Mutating an antibody against a DUF2383 domain protein

The target is a DUF2383 domain-containing protein from Gemmatimonadota, and the sequence here may be just one domain of it. The antibody's site is mostly helical, mixing acidic residues with an arginine and several hydrophobic side chains.

Target sequence: MTSAVQDVKSRIDAIEQSYEFFLAYAAQGLTTDEGAKSGADLRDFLAKMEGALDGLAEAVEEAVGPAEPEAPWREMVDVVRADAGAALAAIRLVSAQAGVSSRLIDNLNANIHLRALLTDLFLVDELVG

Starting antibody Fv, heavy and light variable domains: VH: QVQLQESGPGLVKPSETLSLTCTVSGFSISGRFWHWVRQAPGKGLEWLGVIFSDIGTDYNTPFTSRLTISVDTSKNQFSLKLSSVTAADTAVYYCARQGFLSLAHWGQGTLVTVSS VL: EIVLTQSPDFQSVTPKEKVTITCRASQSVGDDLHWYQQKPDQSPKLLIKHASLLLSGIPSRFSGSGSGTDFTLTINSLEAEDAATYYCQQSDGVRLTFGQGTKLEIK

Backbone model:
């Protein structure tokens, strides 16, 4: 596994871990992240998700070697770029709120842009490397 | 690679507590979802509950009063305790790791028989 | 609670034929529907993620389709080794639900 492939796998793992945390947070019924045991962790995972999404398409592009079919992978990289950008917008909007409730995270978890990105990554994770 | 192995007594008396441990190797237990699923002989898969380590648990409704799932991060293990068992609790018990909403990694299963 | 109902419960099938198993969800689950194969005395094995994505190492005769409430697992040329019980599964937040299972036997 090349270092570029390792970077993509690490980013996908971070996104998975953050999304799983968001599912657990949404289940807790909290009205705000302040004062909750998981509230500081929520902010850490929002930042982790943002960091993993930023530059994700470029990381995938670098991990795809010249031996791979160029056009299908180039098209998939373009899809990842668009979906990661849209998901980032949703993450940043939530991160910008003074208080983040379980209901707000539940709405983020159902966000069409975040869902589209996750679906892309399931395919990328199977094929990269 | 991630490997899961169930362990514990194969025979439990009625009214006592069924206790099982899942040992995880090749992967850290922290920050992930870990599930227990059981299957009575000749029956389908029944989800028992999940622990999202360092956060909390959620249990299938019929088991909320009898089931406890816990984690021991120092041993990289998570455990199941099911109290007040009856013959209806006889089943193969599986532990499993969640990834992206599905269960890709399963233990081999351990049969627990509830009998006098 | 989301209920998954599989059809049929049982099917006796001839090798090389096409087999179709359905899973109907009581509410929309988007594409968060997964399929498992379980052979006698074995742990369940994940075949298909997210309705249609075939896992590495699973024969290409297996395919999945559907979204929302209606899902299908297809075996496009049944082999004898495909005799097993098949389960669909979805997540409702952190809670999982399995279908009741579909048992395939070889005639």
């Amino acid at each position: 596994m090349t270092s570029a492939v390792q970077d993509v796998k690490s980013r996908i793992d971070a996104i998975e871990q953050s999304y799983e945390f968001f599912l657990a947070y949404a289940a807790q019924g909290l009205t705000t992240d302040e004062g909750a045991k998981s509230g500081a962790d929520l902010r850490d995972f929002l930042a982790k998700m943002e960091g993993a999404l930023d530059g994700l398409a470029e990381a995938v592009e670098e991990a795809v070697g010249p031996a791979e079919p160029e056009a299908p992978w180039r098209e998939m990289v373009d899809v990842v770029r668009a979906d990661a950008g849209a998901a980032l917008a949703a993450i940043r909007l939530v991160s910008a709120q003074a208080g983040v409730s379980s209901r707000l995270i539940d709405n983020l978890n159902a966000n069409i842009h975040l869902r589209a990105l996750l679906t892309d990554l399931f395919l990328v994770d199977e094929l990269v490397g | 690679q991630v490997q899961l192995q169930e362990s514990g007594p194969g025979l439990v008396k009625p009214s006592e507590t069924l206790s099982l441990t899942c040992t995880v190797s090749g992967f850290s237990i922290s920050g992930r979802f870990w599930h227990w699923v059981r299957q009575a002989p000749g029956k389908g898969l029944e989800w028992l509950g999940v622990i999202f380590s360092d956060i909390g648990t959620d249990y299938n409704t019929p088991f909320t009063s009898r089931l406890t799932i816990s984690v021991d991060t120092s041993k990289n293990q998570f455990s199941l305790k099911l109290s007040s068992v009856t013959a209806a609790d006889t089943a193969v018990y599986y532990c499993a790791r969640q990834g992206f909403l599905s269960l890709a990694h399963w233990g081999q299963g351990t049969l627990v028989t509830v009998s006098s | 609670e989301i209920v998954l109902t599989q059809s049929p419960d049982f099917q006796s099938v001839t090798p090389k034929e096409k087999v179709t198993i359905t899973c109907r969800a009581s509410q929309s689950v988007g594409d968060d529907l997964h399929w498992y194969q379980q052979k006698p005395d074995q742990s369940p094995k994940l075949l298909i993620k997210h309705a249609s994505l075939l896992l590495s190492g699973i024969p290409s005769r297996f395919s999945g389709s559907g979204s929302g409430t209606d899902f299908t697992l297809t075996i496009n040329s049944l082999e004898a080794e495909d005799a097993a019980t098949y389960y669909c599964q979805q997540s409702d937040g952190v809670r999982l639900t399995f279908g009741q299972g579909t048992k395939l036997e070889i005639k």

Every structure and binding outcome here is computed, and nothing has been measured. Numbering is sequential along each chain, with antibody residues marked heavy or light. Each design adds a mutation to the parent sequence, meaning the best one so far.

The first design changes R to Y at heavy position 32, in CDR-H1. The arginine forms a salt bridge with target D13 and rests against target Q17. How would binding shift with tyrosine there?

Prediction: It would probably weaken sharply. The antibody can no longer be placed reliably on the target, and the parent sequence keeps its arginine. A positive charge likely matters beside this acidic stretch, and tyrosine cannot supply one.

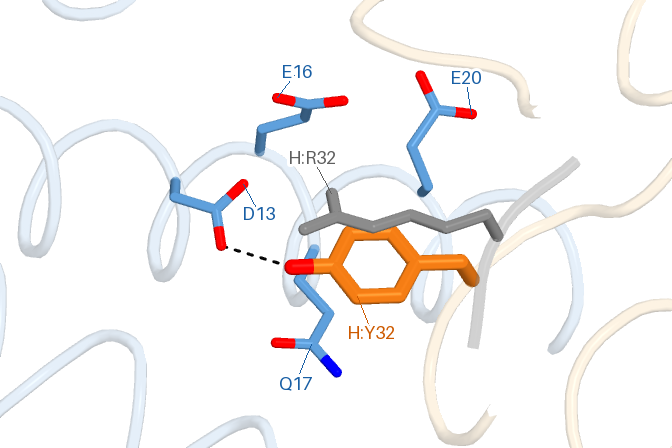
R to Y at heavy position 32, with the old side chain gray, the new one orange, and target D13, E16, Q17 and E20 blue. Throughout, dashed lines are the polar contacts of just the one model drawn; a bond that most other predictions lack is treated as absent in the text.

Light K49, a framework residue, only grazes target F122 and E126. If the parent sequence acquires K to M at position 49, which way does binding move?

Prediction: Downward, most likely, so lysine stays. Methionine settles against target F122, as does light L55, and light V94 reaches target A27, but light H50 loses its contact with F122. The new hydrophobic contacts may not repay that loss, or the removal of a positive charge near target E126.

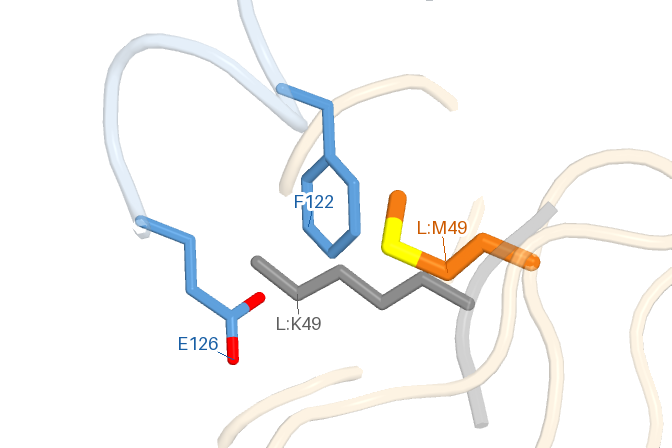
K to M at light position 49, with target F122 and E126.

In CDR-L2, light S56 is just within reach of target E126. Should we expect S to T at position 56 to boost binding?

Prediction: No, expect little change. Threonine makes backbone and side-chain hydrogen bonds to target E126, but at the rim of the interface these may simply replace bonds to water. Serine stays.

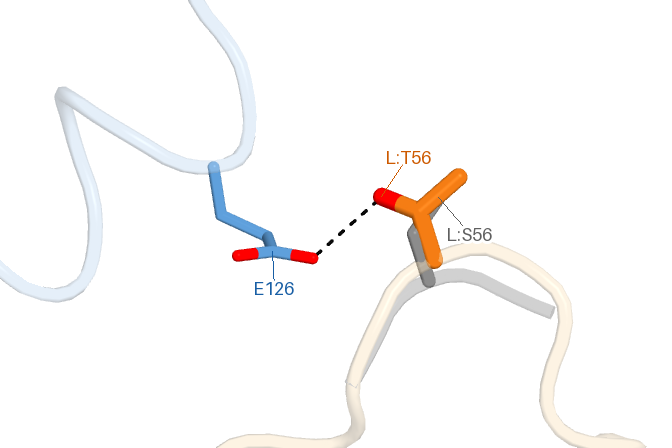
S to T at light position 56, with target E126.

Heavy F52, in CDR-H2, lies against target A24. Is F to L at position 52 bad news for binding?

Prediction: Yes, binding likely suffers, and the mutation is dropped. Leucine still touches target A24, so the contacts do not explain the decline. The broader ring may simply cover this part of the helix better.

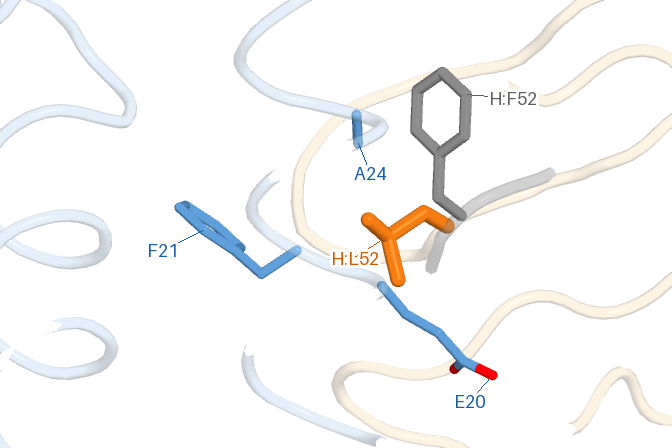
F to L at heavy position 52, with target E20, F21 and A24.

Light D31, in CDR-L1, forms a salt bridge with target R115. How would binding respond to D to T at position 31?

Prediction: It would probably stay about level. Threonine makes no lasting contact with the target, which suggests that this salt bridge adds little, perhaps because light D32 also pairs with target R115. The parent sequence is unchanged.

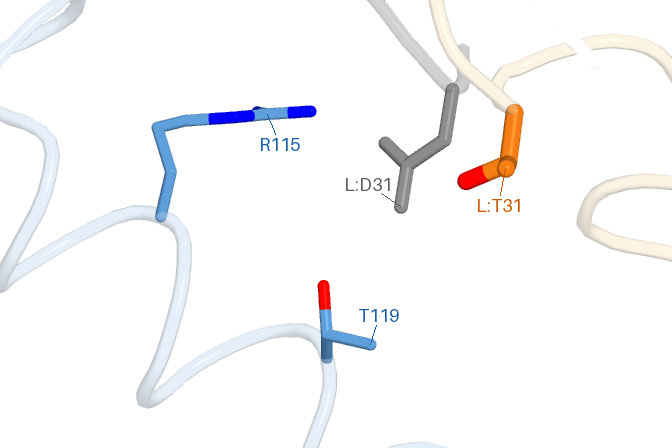
D to T at light position 31, with target R115 and T119.

Back in CDR-H1, heavy F33 spreads across target E20, L23 and A24. Suppose the parent sequence takes F to L at position 33: where does binding go?

Prediction: Upward, most likely, and this design becomes the parent sequence. Leucine gives up target A24, stays against E20 and L23, and adds a backbone hydrogen bond to E20. Heavy F52 now reaches target E20 and F21, although heavy R97 loses its salt bridge with target E16. The smaller side chain may let the heavy loops sit closer to the helix.

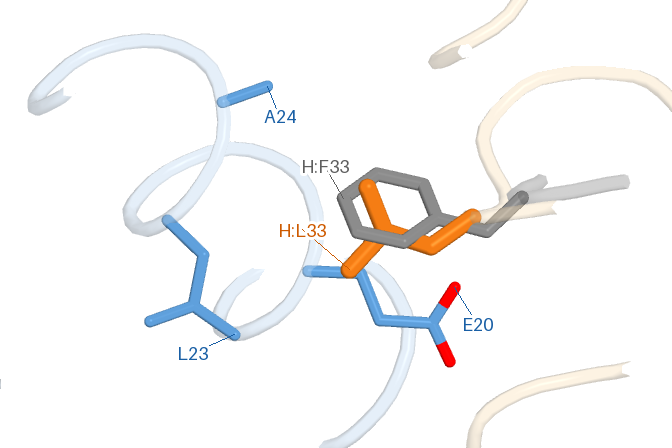
F to L at heavy position 33, with target E20, L23 and A24.

Heavy L33 now touches target E20 and L23, with that backbone bond to E20. Should L to D at position 33 improve binding?

Prediction: No, expect a steep decline. No dependable bound arrangement emerges, and leucine stays. Aspartate removes hydrophobic surface and would put a negative charge beside target E20, both plausible costs.

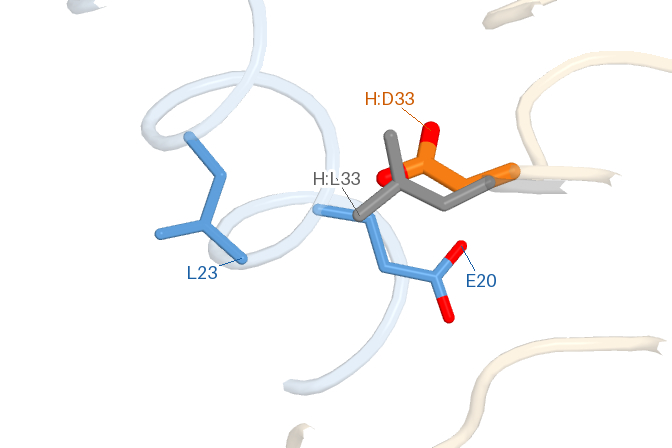
L to D at heavy position 33, with target E20 and L23.

In the same loop, heavy G31 only brushes target Q17 and E20. Does G to N at position 31 spell trouble?

Prediction: No, binding is expected to rise, and the mutation is carried forward. Asparagine hydrogen-bonds to target Q17 and lies against Q17 and F45, while heavy F52 also reaches target F45. A small polar side chain seems to fill space that glycine leaves empty, with an amide suited to pairing with glutamine.

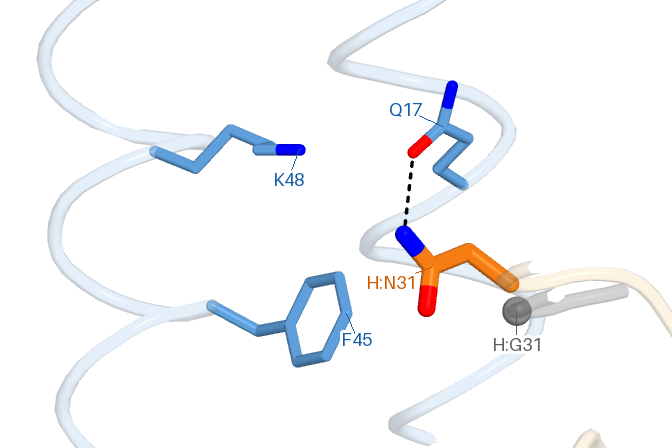
G to N at heavy position 31, with target Q17, F45 and K48.

Light D31 still pairs with target R115 in this updated parent sequence. How would binding shift with D to T at light position 31 now?

Prediction: It would probably hold steady. Threonine again finds no stable partner, supporting the idea that this salt bridge is dispensable. With nothing gained, aspartate stays.

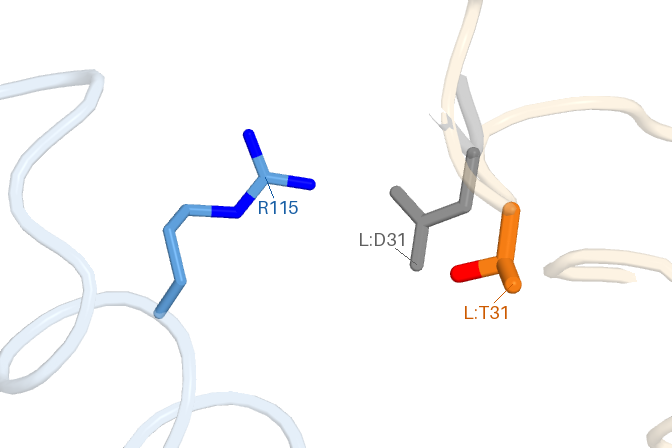
D to T at light position 31, with target R115.

In CDR-H3, heavy F100 currently sits against target Y19 and L118. If the parent sequence acquires F to W at position 100, which direction does binding take?

Prediction: Most likely upward, and tryptophan joins the parent sequence. It keeps target L118, trades Y19 for R115, and makes a backbone hydrogen bond to E16. Heavy R97 regains its salt bridge with target E16, and heavy L101 gains a backbone bond to E16 and contact with target L121, though heavy L33 lets go of target L23. The larger ring may seat the loop so that its backbone can better engage the glutamate.

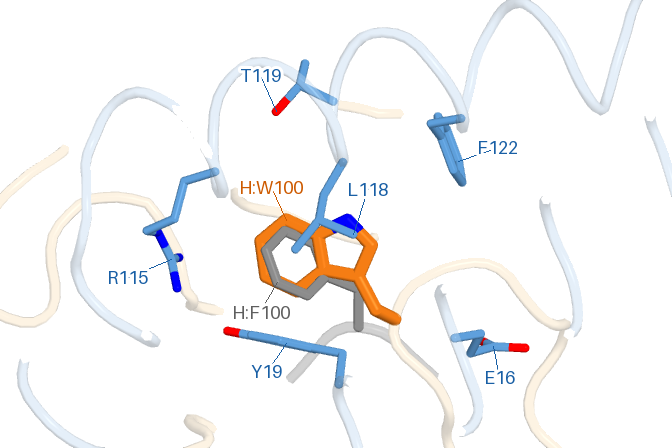
F to W at heavy position 100, with target E16, Y19, R115, L118, T119 and F122.

Heavy R97, also in CDR-H3, now forms salt bridges with target E16 and E20. Can we expect a boost from R to H at position 97?

Prediction: No, a decline is likely, so arginine stays. Histidine manages only a hydrogen bond to target E20, and heavy W100 and L101 lose their backbone bonds to target E16. Gains elsewhere, including a salt bridge from light D31 to target R115, do not compensate. Shorter and mostly neutral, histidine probably cannot hold both glutamates.

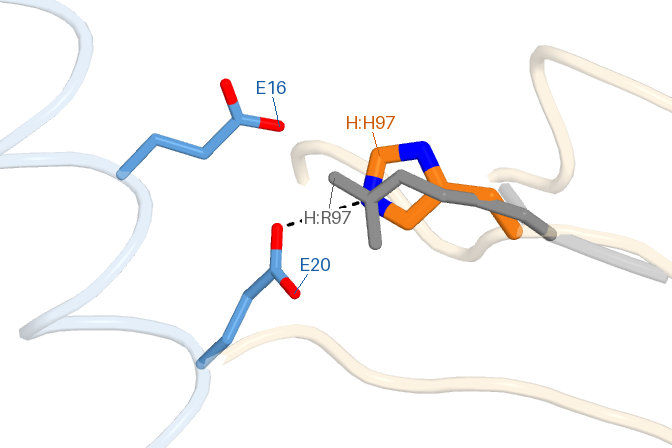
R to H at heavy position 97, with target E16 and E20.

Heavy L33 at this point rests on target E20 and keeps its backbone bond there. Is L to K at position 33 bad news?

Prediction: Yes, binding is expected to suffer badly, and leucine is retained. The complex has no trustworthy geometry from which to read contacts. Lysine looks like a natural partner for glutamate, but with aspartate also faring poorly, this spot may be too enclosed for either charge.

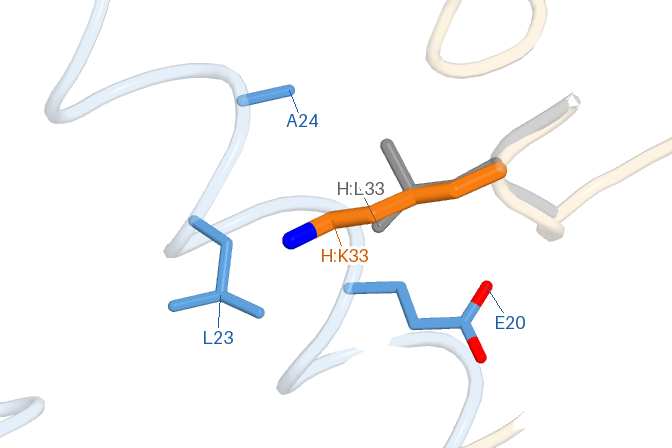
L to K at heavy position 33, overlaid on the parent sequence's pose, with target E20, L23 and A24.

Heavy F52 has by now spread its contacts over target E20, F21, A24 and F45. What would F to L at position 52 do to binding in this setting?

Prediction: It would likely weaken, so phenylalanine stays. Leucine holds target E20, F21 and A24 but misses F45. Despite new contacts from heavy W100 and light K49, heavy N31 loses its hydrogen bond to target Q17, and heavy R97 its salt bridge with target E20. The ring probably fills space in a way that supports its neighbours.

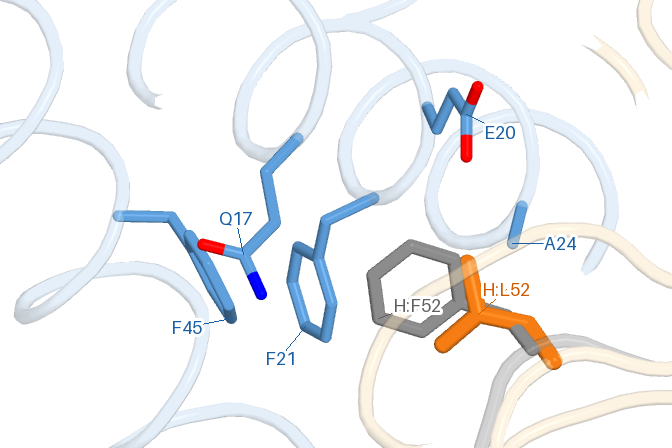
F to L at heavy position 52, with target Q17, E20, F21, A24 and F45.

L to F at heavy position 33 restores the starting residue where leucine meets target E20. With heavy N31 and W100 in place, which way would binding move?

Prediction: Far downward, most likely, and the reversal is dropped. Phenylalanine covers target E20, L23 and A24 again but lacks the backbone bond. Heavy N31 loses its hydrogen bond to target Q17, while heavy F52 and I55 part from target F45 and D41, respectively. The bulky ring seems to prop these loops away from the target, outweighing gains at heavy W100 and light K49.

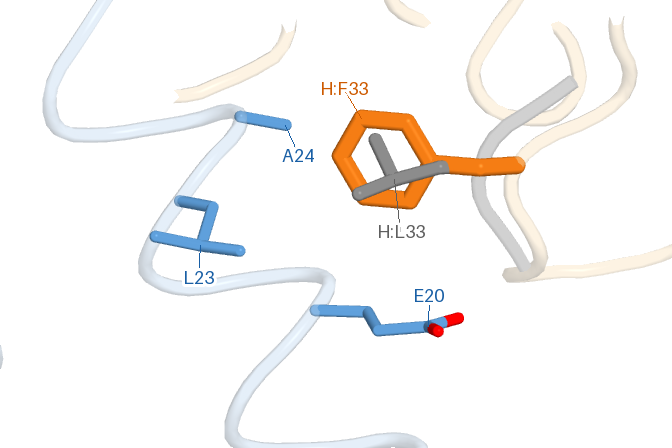
L to F at heavy position 33, with target E20, L23 and A24.

Heavy D54, in CDR-H2, has only glancing contact with target K37. Should we expect D to E at position 54 to help?

Prediction: No, expect much the same binding. Glutamate is longer but forms no persistent contact, suggesting that this position mostly faces water. Aspartate stays.

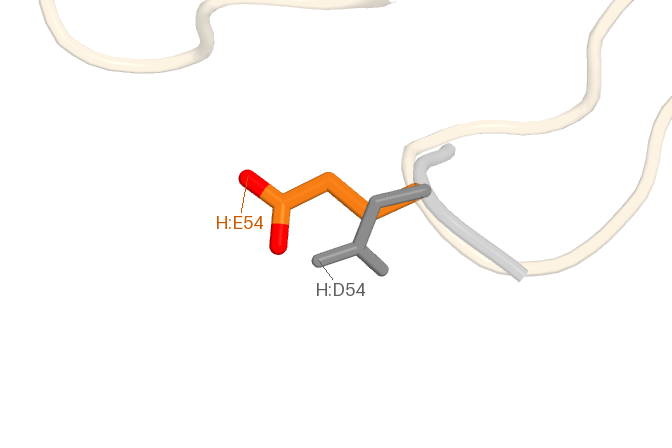
D to E at heavy position 54, with no target residue close enough to draw.

In CDR-L1, light D32 forms a salt bridge with target R115. Does D to L at position 32 hurt binding?

Prediction: Yes, binding probably falls, and aspartate is kept. Leucine touches target R115 but cannot pair with its charge. Heavy W100 leaves R115 and picks up target I12 and E16, heavy L101 loses its backbone bond to E16, and heavy R97 its salt bridge with target E20. The aspartate may hold target R115 where the tryptophan can lean on it.

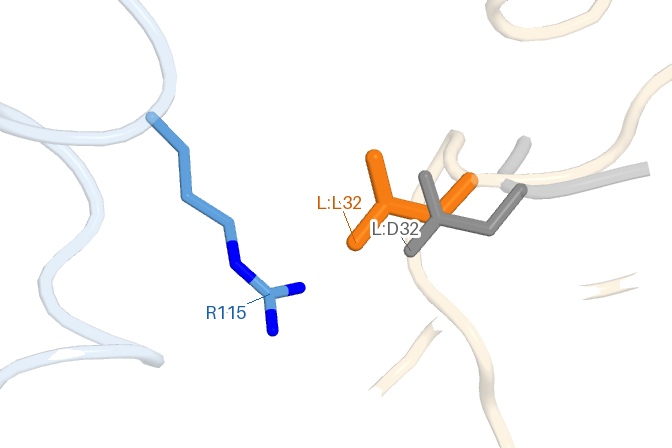
D to L at light position 32, with target R115.

Heavy L33 meets target E20 through close contact and a backbone hydrogen bond. How would binding shift with L to H at position 33?

Prediction: It would likely weaken greatly, so leucine stays. Histidine preserves those interactions and even adds a side-chain hydrogen bond to target E20. However, heavy F52 and I55 lose target F45 and D41, and heavy R97 loses its salt bridge with E20. As with phenylalanine, a rigid ring here seems to disturb the surrounding fit.

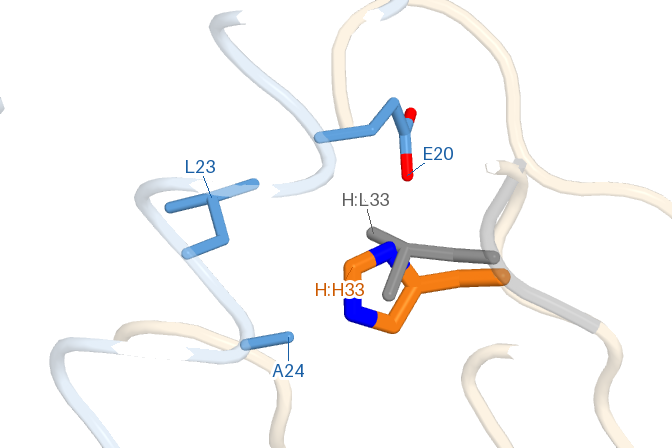
L to H at heavy position 33, with target E20, L23 and A24.

The best design overall carries three heavy mutations: G to N at position 31, F to L at position 33 and F to W at position 100. It is predicted to bind far better than the start, and its interface is modelled with confidence.

Final sequence: VH: QVQLQESGPGLVKPSETLSLTCTVSGFSISNRLWHWVRQAPGKGLEWLGVIFSDIGTDYNTPFTSRLTISVDTSKNQFSLKLSSVTAADTAVYYCARQGWLSLAHWGQGTLVTVSS VL: EIVLTQSPDFQSVTPKEKVTITCRASQSVGDDLHWYQQKPDQSPKLLIKHASLLLSGIPSRFSGSGSGTDFTLTINSLEAEDAATYYCQQSDGVRLTFGQGTKLEIK

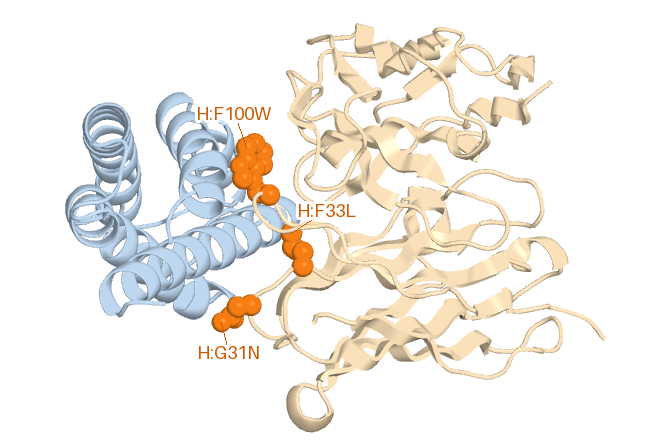
The whole final complex, with the target pale blue, the antibody pale orange, and side chains that differ from the start as orange spheres.

The predictions favor a binder that answers this target's charges: arginine at heavy 32 for target D13 and E16, arginine at heavy 97 for target E16 and E20, and aspartate at light 32 for target R115. They favor phenylalanine at heavy 52 against target F21, A24 and F45, and asparagine at heavy 31 beside target Q17. Tryptophan is preferred at heavy 100 against target R115 and L118, with the backbone of heavy 100 to 102 bonding to target E16. Heavy I55 and L101 and light L53 and V94 add hydrophobic contact, though no alternatives are tested there.

At heavy 33, the predictions favor leucine, compact and nonpolar, and argue strongly against rings or charges. They also discourage removing the key salt bridges, shrinking heavy F52 or replacing light K49 with methionine, while the mutations at light 31, light 56 and heavy 54 make little difference. An added contact alone is a poor guide to predicted binding here, because the favored mutations also help neighbouring residues reach the target.